Designing a minibinder for antirepressor AbbA

A lone phenylalanine is the only aromatic residue in this site on the bacterial antirepressor AbbA, a largely helical surface of aliphatic and charged side chains. The binder is a helical minibinder of 78 residues. Nothing here is measured in a laboratory: structures and effects on binding alike come from a model.

Target sequence: MELSETDERILLENILDVARLDEEVRGLLAHFQTASDEELAELKQQIKAIESLRAQYRANLDYFGKR

Starting binder: LPKSKKRIAKRIGNKLIKIAKEALEKNGGDDDDVEAVAEIEKSAKSVMDNAENFGSISELIDALAEVASLIVSFLASL

A model of the two together, with the target as the first chain:
């Protein structure tokens, strides 16, 4: 299968986005040590949203690999 | 398929190397930063040099994702 220039850009973006989202979660986890109870609830919700978005980008990578 | 894997690895790998090298030039760095970028480049080139040996495009993409993780970790350290 030949990869178009558009497919290459999407692939690169998804690869980098997964890595960036993982780093963002790592940064949020660093705040757990100093967070209040209300801040912890917010951090947990942010992490859940990030992991949902990561799953979407990971699925795109899986789709490219199967094509 | 070997043609597609080589093309993917070459184009994506070179862009990953460029990202790491530009970040090093822009932010400056100590010996640890220089070594980190050298390791990233070595890893990306290894994927590029061995692109046709991956059993599938998925395996190649996973290898490229590992290089990207090194880059993002490096960028976060700056």
């Amino acid at each position: 299968m030949e990869l178009s220039e558009t497919d290459e850009r999407i692939l690169l973006e998804n690869i980098l986005d997964v890595a960036r989202l993982d780093e963002e979660v790592r940064g949020l986890l660093a705040h757990f040590q100093t967070a209040s109870d209300e801040e912890l609830a917010e951090l947990k919700q942010q992490i859940k949203a990030i992991e949902s978005l990561r799953a979407q980008y990971r699925a795109n990578l899986d789709y490219f690999g199967k094509r | 398929l070997p043609k597609s894997k080589k093309r993917i690895a070459k184009r994506i790998g070179n862009k990953l190397i460029k990202i790491a090298k530009e970040a090093l030039e822009k932010n400056g760095g100590d010996d640890d930063d220089v070594e980190a970028v050298a390791e990233i480049e070595k890893s990306a080139k290894s994927v590029m040099d061995n692109a046709e040996n991956f059993g599938s495009i998925s395996e190649l993409i996973d290898a490229l994702a590992e290089v990207a993780s090194l880059i993002v970790s490096f960028l976060a350290s700056l």

Each trial is compared with the baseline, the best design so far. AbbA's residues are marked "target"; all others belong to the binder.

1. Problem: What does I12→P + K15→L + V72→A do to the starting design?

Solution: Predicted affinity decreases, and the baseline stays. In the starting design, I12 and K15 in helix 1 lie against target L12, while V72 in helix 3 meets target A19, R20 and E23. The variant cannot be placed reliably. Proline may disrupt helix 1, but no replacement is tested alone.

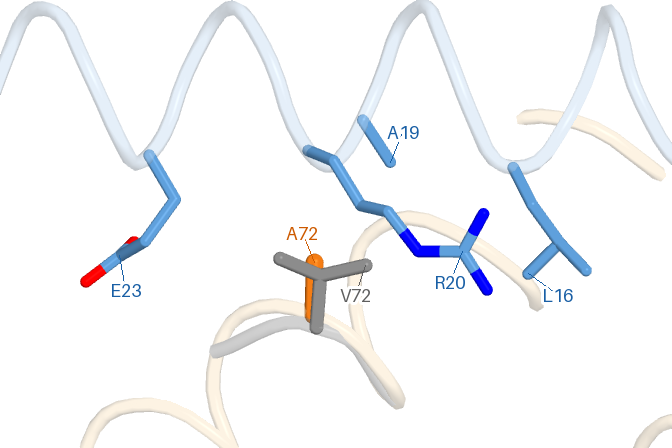
V72→A is overlaid on the baseline pose near target A19, R20 and E23, with the old side chain gray, the new one orange and target residues blue. The close-ups each come from a single predicted structure, whose polar contacts are dashed; the text follows the consensus of the predictions, so the two can differ.

2. Problem: How does A68→W in helix 3 fare?

Solution: The variant is predicted to bind worse and is dropped. A68 only grazes target I15, L16 and A19, and with tryptophan the binder's position becomes uncertain. The large ring probably lacks room.

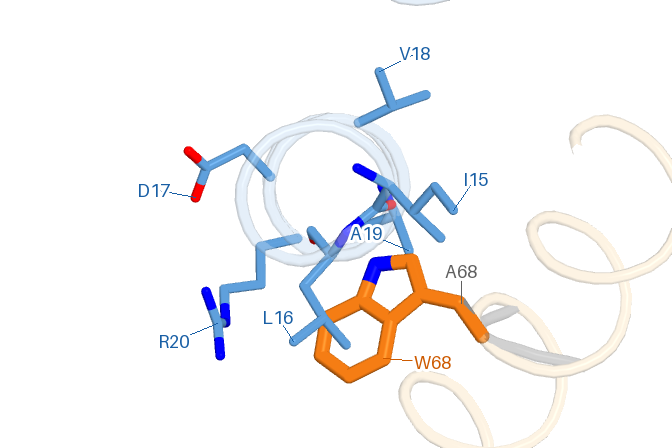
A68→W is overlaid on the baseline pose near target I15, L16 and A19.

3. Problem: What follows from A65→E, also in helix 3?

Solution: Predicted affinity increases, making this the baseline. Alanine scarcely reaches target I15, whereas glutamate rests against target V18. Helix 1 also gains contacts, including a salt bridge from K15 to target E8. The added reach seems to outweigh the like charge of nearby target D22.

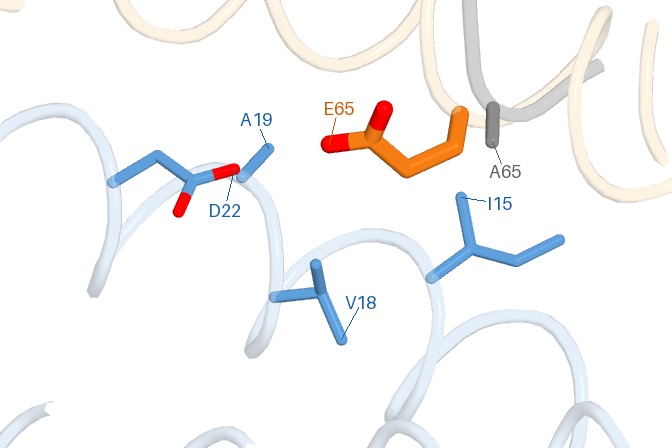
A65→E is shown with target I15, V18, A19 and D22.

4. Problem: What is the effect of S73→R, late in helix 3?

Solution: Predicted affinity is essentially unchanged, so serine stays. It hardly meets target E23, with which arginine forms a salt bridge. Arginine also lies against the positive target R26, so attraction and repulsion may cancel.

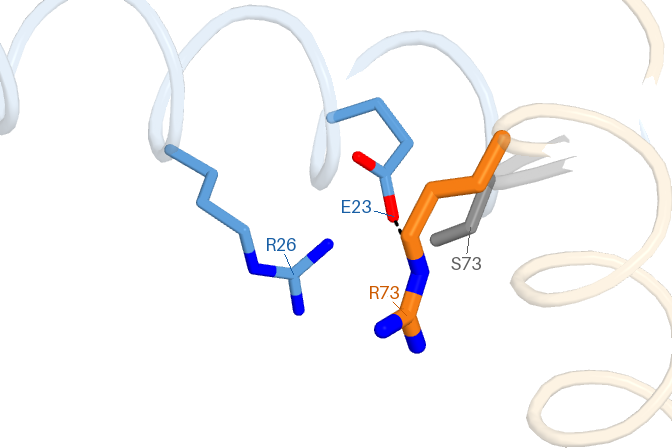
S73→R is shown with target E23 and R26.

5. Problem: How does S4→Y + S58→N compare?

Solution: This pair is predicted to bind better and joins the baseline. In helix 1, serine's hydrogen bond to the target M1 backbone gives way to tyrosine lying along target M1, E2 and L3. In helix 3, asparagine settles against target G65, which serine only brushes. Either added contact could account for the gain.

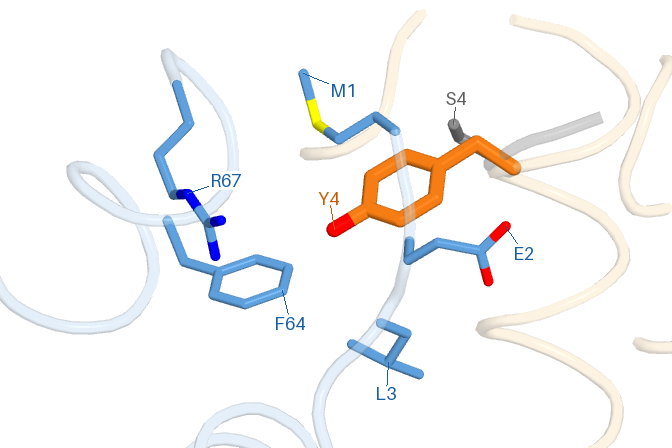
S4→Y is shown with target M1, E2, L3 and F64.

6. Problem: What happens with I8→F in helix 1?

Solution: Predicted affinity decreases sharply, and I8 is kept. Isoleucine nestles against target L3, while the phenylalanine variant has no dependable placement. Both are hydrophobic, so size or shape is the likely difficulty.

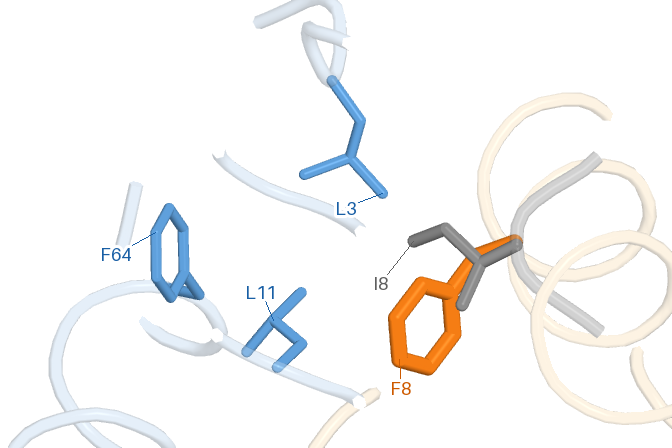
I8→F is shown with target L3, L11 and F64.

7. Problem: What comes of Y4→F + R11→V + V72→I?

Solution: The design is predicted to bind far worse and is set aside. F4 keeps target L3 but loses target M1 and E2. V11 still touches target E8, but cannot make arginine's salt bridge to it or its hydrogen bond to the target L3 backbone. I72 keeps valine's partners, which points toward helix 1 without proving it.

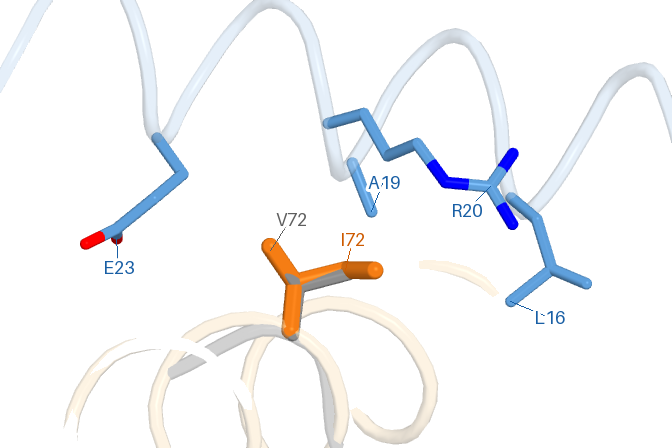
V72→I is shown with target A19, R20 and E23.

8. Problem: How does helix 3 respond to I57→L + A76→L?

Solution: There is a large decrease in predicted affinity, and neither replacement is kept. Position 57 still meets target G65, and position 76 still only skims target E23. Elsewhere, R11 loses its packing with target L3, and I61 with target I15. The binder may shift, but the local contacts do not explain why.

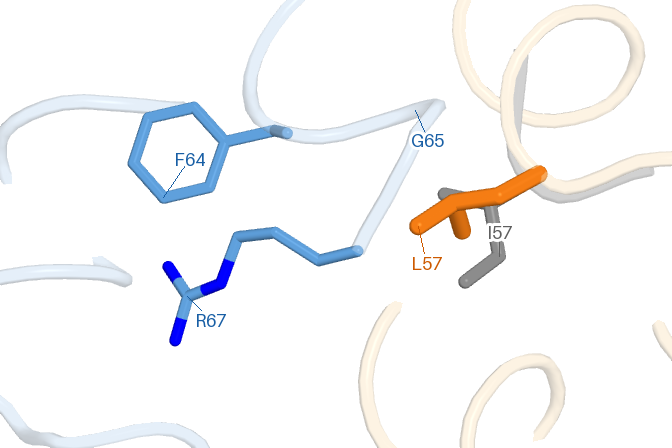
I57→L is shown with target F64, G65 and R67.

9. Problem: What does R7→F in helix 1 bring?

Solution: The variant is predicted to bind worse, so R7 remains. In this baseline, arginine only brushes target M1, E2 and L3. Phenylalanine leans on target M1, and Y4 and I8 gain contact with target F64. These contacts do not explain the loss, though a positive charge may suit this acidic region.

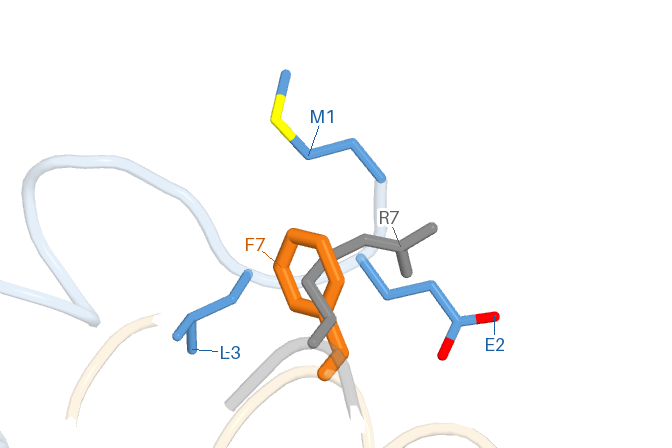
R7→F is shown with target M1, E2 and L3.

10. Problem: What is the result of I12→R in helix 1?

Solution: Predicted affinity decreases steeply, leaving the baseline intact. I12 fits against target E8, L11 and L12, and the model cannot settle on a pose with arginine. A long, charged side chain probably suits the two leucines poorly, even with a glutamate nearby.

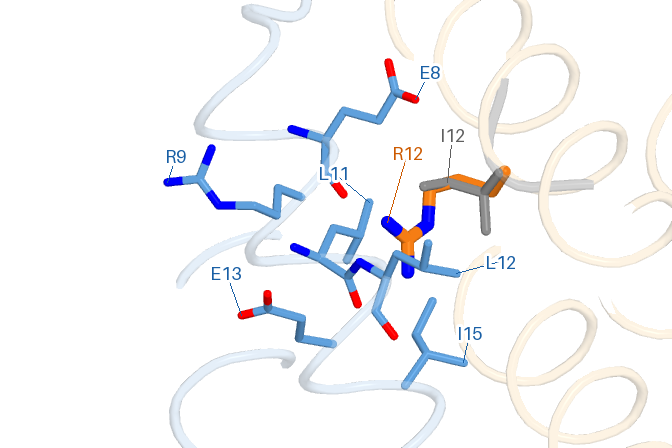
I12→R is overlaid on the baseline pose near target E8, L11 and L12.

11. Problem: Where does I57→V + E65→I + S73→R lead?

Solution: This design is predicted to bind far better and becomes the baseline. V57 adds target F64 to its contact with target G65. E65, which in the outgoing baseline touches target I15, gives way to an isoleucine spanning target I15, V18 and A19, with no charge to repel target D22. R73 again pairs with target E23 near target R26. Elsewhere, I8 gains target L11, while Y4 loses target L3 and I61 loses target I15. Since S73→R alone is neutral in trial 4, the other two replacements are likelier contributors, though their shares are unknown.

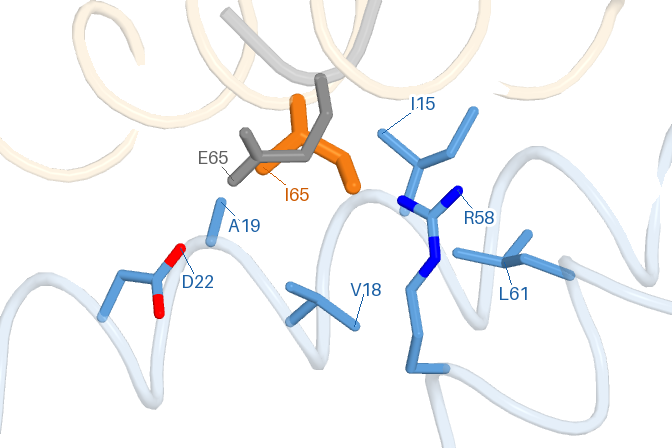
E65→I is shown with target I15, V18, A19 and D22.

12. Problem: What about V57→A + I65→Y?

Solution: A large decrease in predicted affinity follows, and V57 and I65 stay. With no trustworthy pose, the new contacts are unknown. Alanine may be too short to cover target F64 and G65, tyrosine too bulky beside target I15, V18 and A19, or both.

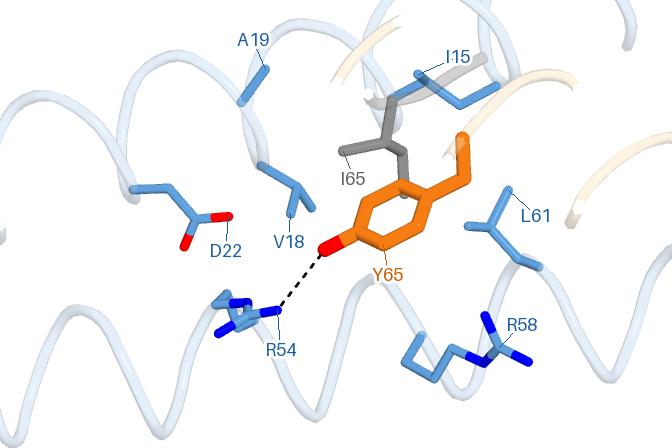
I65→Y is shown with target I15, V18, A19 and D22.

13. Problem: How does R11→Q + K15→L in helix 1 perform?

Solution: Predicted affinity holds about level, and the baseline is retained. The salt bridges to target E8 disappear, but glutamine hydrogen-bonds to it and preserves the bond to the target L3 backbone. Leucine keeps lysine's contact with target L12 and also touches target E8. Hydrogen bonding and packing apparently can stand in for charge here.

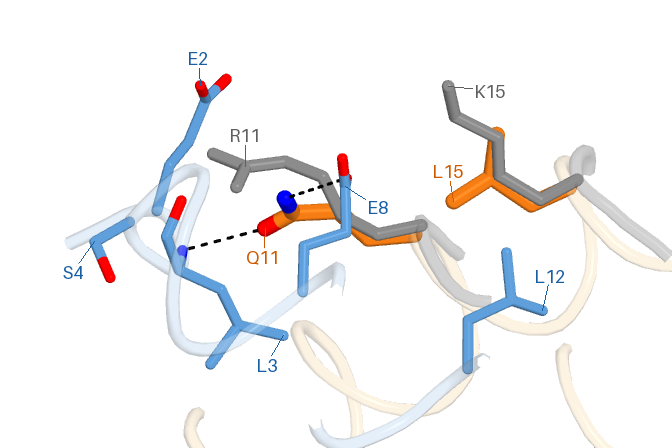
R11→Q + K15→L is shown with target E2, L3, E8 and L12.

14. Problem: What does I12→A do?

Solution: The binder is predicted to bind much worse, so I12 stays. Alanine gives up isoleucine's packing with target E8, L11 and L12, only grazing the last. R7 gains a salt bridge to target E8, but R7 and R11 lose their hydrogen bonds to the target backbone. Together with trial 10, this suggests that hydrophobic bulk here seats helix 1.

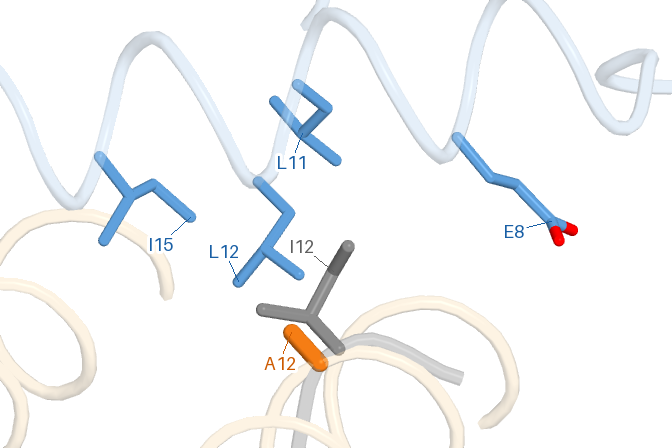
I12→A is shown with target E8, L11 and L12.

15. Problem: What is the outcome of I8→V + I65→M?

Solution: Predicted affinity decreases greatly, and both isoleucines are kept. V8 holds target L3 but loses target L11. M65 holds target I15 and V18 but loses target A19, and V57 parts from target F64. Close fit seems to matter beyond hydrophobicity, though the two effects cannot be separated.

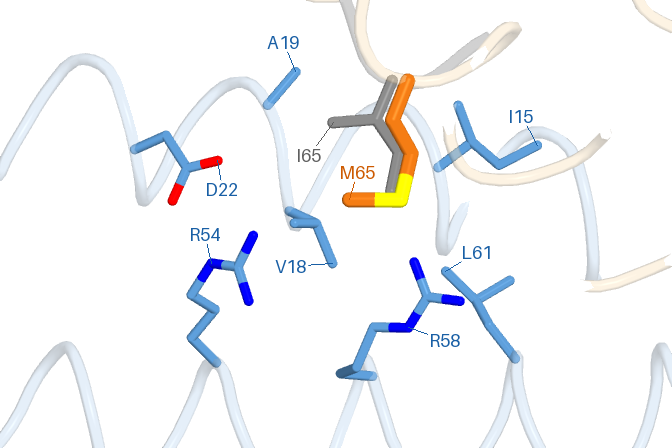
I65→M is shown with target I15, V18 and A19.

16. Problem: How does L16→Y + L64→M + R73→K fare?

Solution: The combination is predicted to bind far worse and is not adopted. Y16 in helix 1 keeps leucine's contacts with target L12 and L16, and M64 in helix 3 still meets target I15. K73 loses the salt bridge to target E23 while staying near target R26. Elsewhere, A68 gains target L16, but I8 loses target L11, and R7 and R11 lose their hydrogen bonds to the target backbone. No single replacement can be blamed.

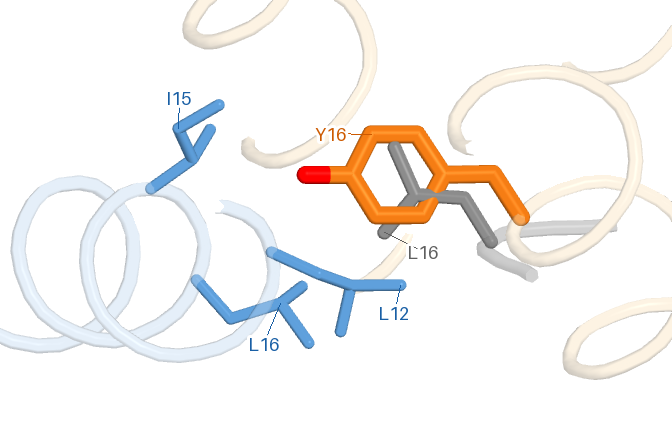
L16→Y is shown with target L12, I15 and L16.

The best design overall comes from trial 11. It carries S4→Y + I57→V + S58→N + A65→I + S73→R, has a confidently modelled interface, and is predicted to bind far better than the start.

Final binder: LPKYKKRIAKRIGNKLIKIAKEALEKNGGDDDDVEAVAEIEKSAKSVMDNAENFGSVNELIDALIEVASLIVRFLASL

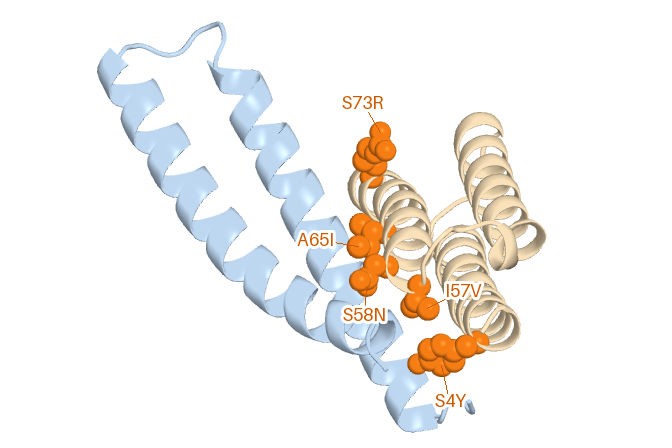
The final complex is shown with the target pale blue, the binder pale orange and side chains that differ from the start as orange spheres.

The predictions favor medium-sized, branched hydrophobic side chains at the center of the interface. In helix 1, that means I8 against target L3 and L11, and I12 against target L11 and L12. In helix 3, the best design sets I65 against target I15, V18 and A19, and V57 against target F64 and G65, though these two are never tested separately. L16, I61, L64 and V72 complete the hydrophobic surface.

Around it, the predictions favor keeping R7 and a hydrogen-bonding side chain at position 11 for target E8 and the target L3 backbone. Y4 and N58 help as a pair, D62 forms a salt bridge with target R58, and R73 shows no benefit alone. The replacements to avoid are large rings at positions 8 and 68, phenylalanine at 7, and alanine or arginine at 12. Proline at 12 and tyrosine or methionine at 65 are also suspect, though they appear only in combinations.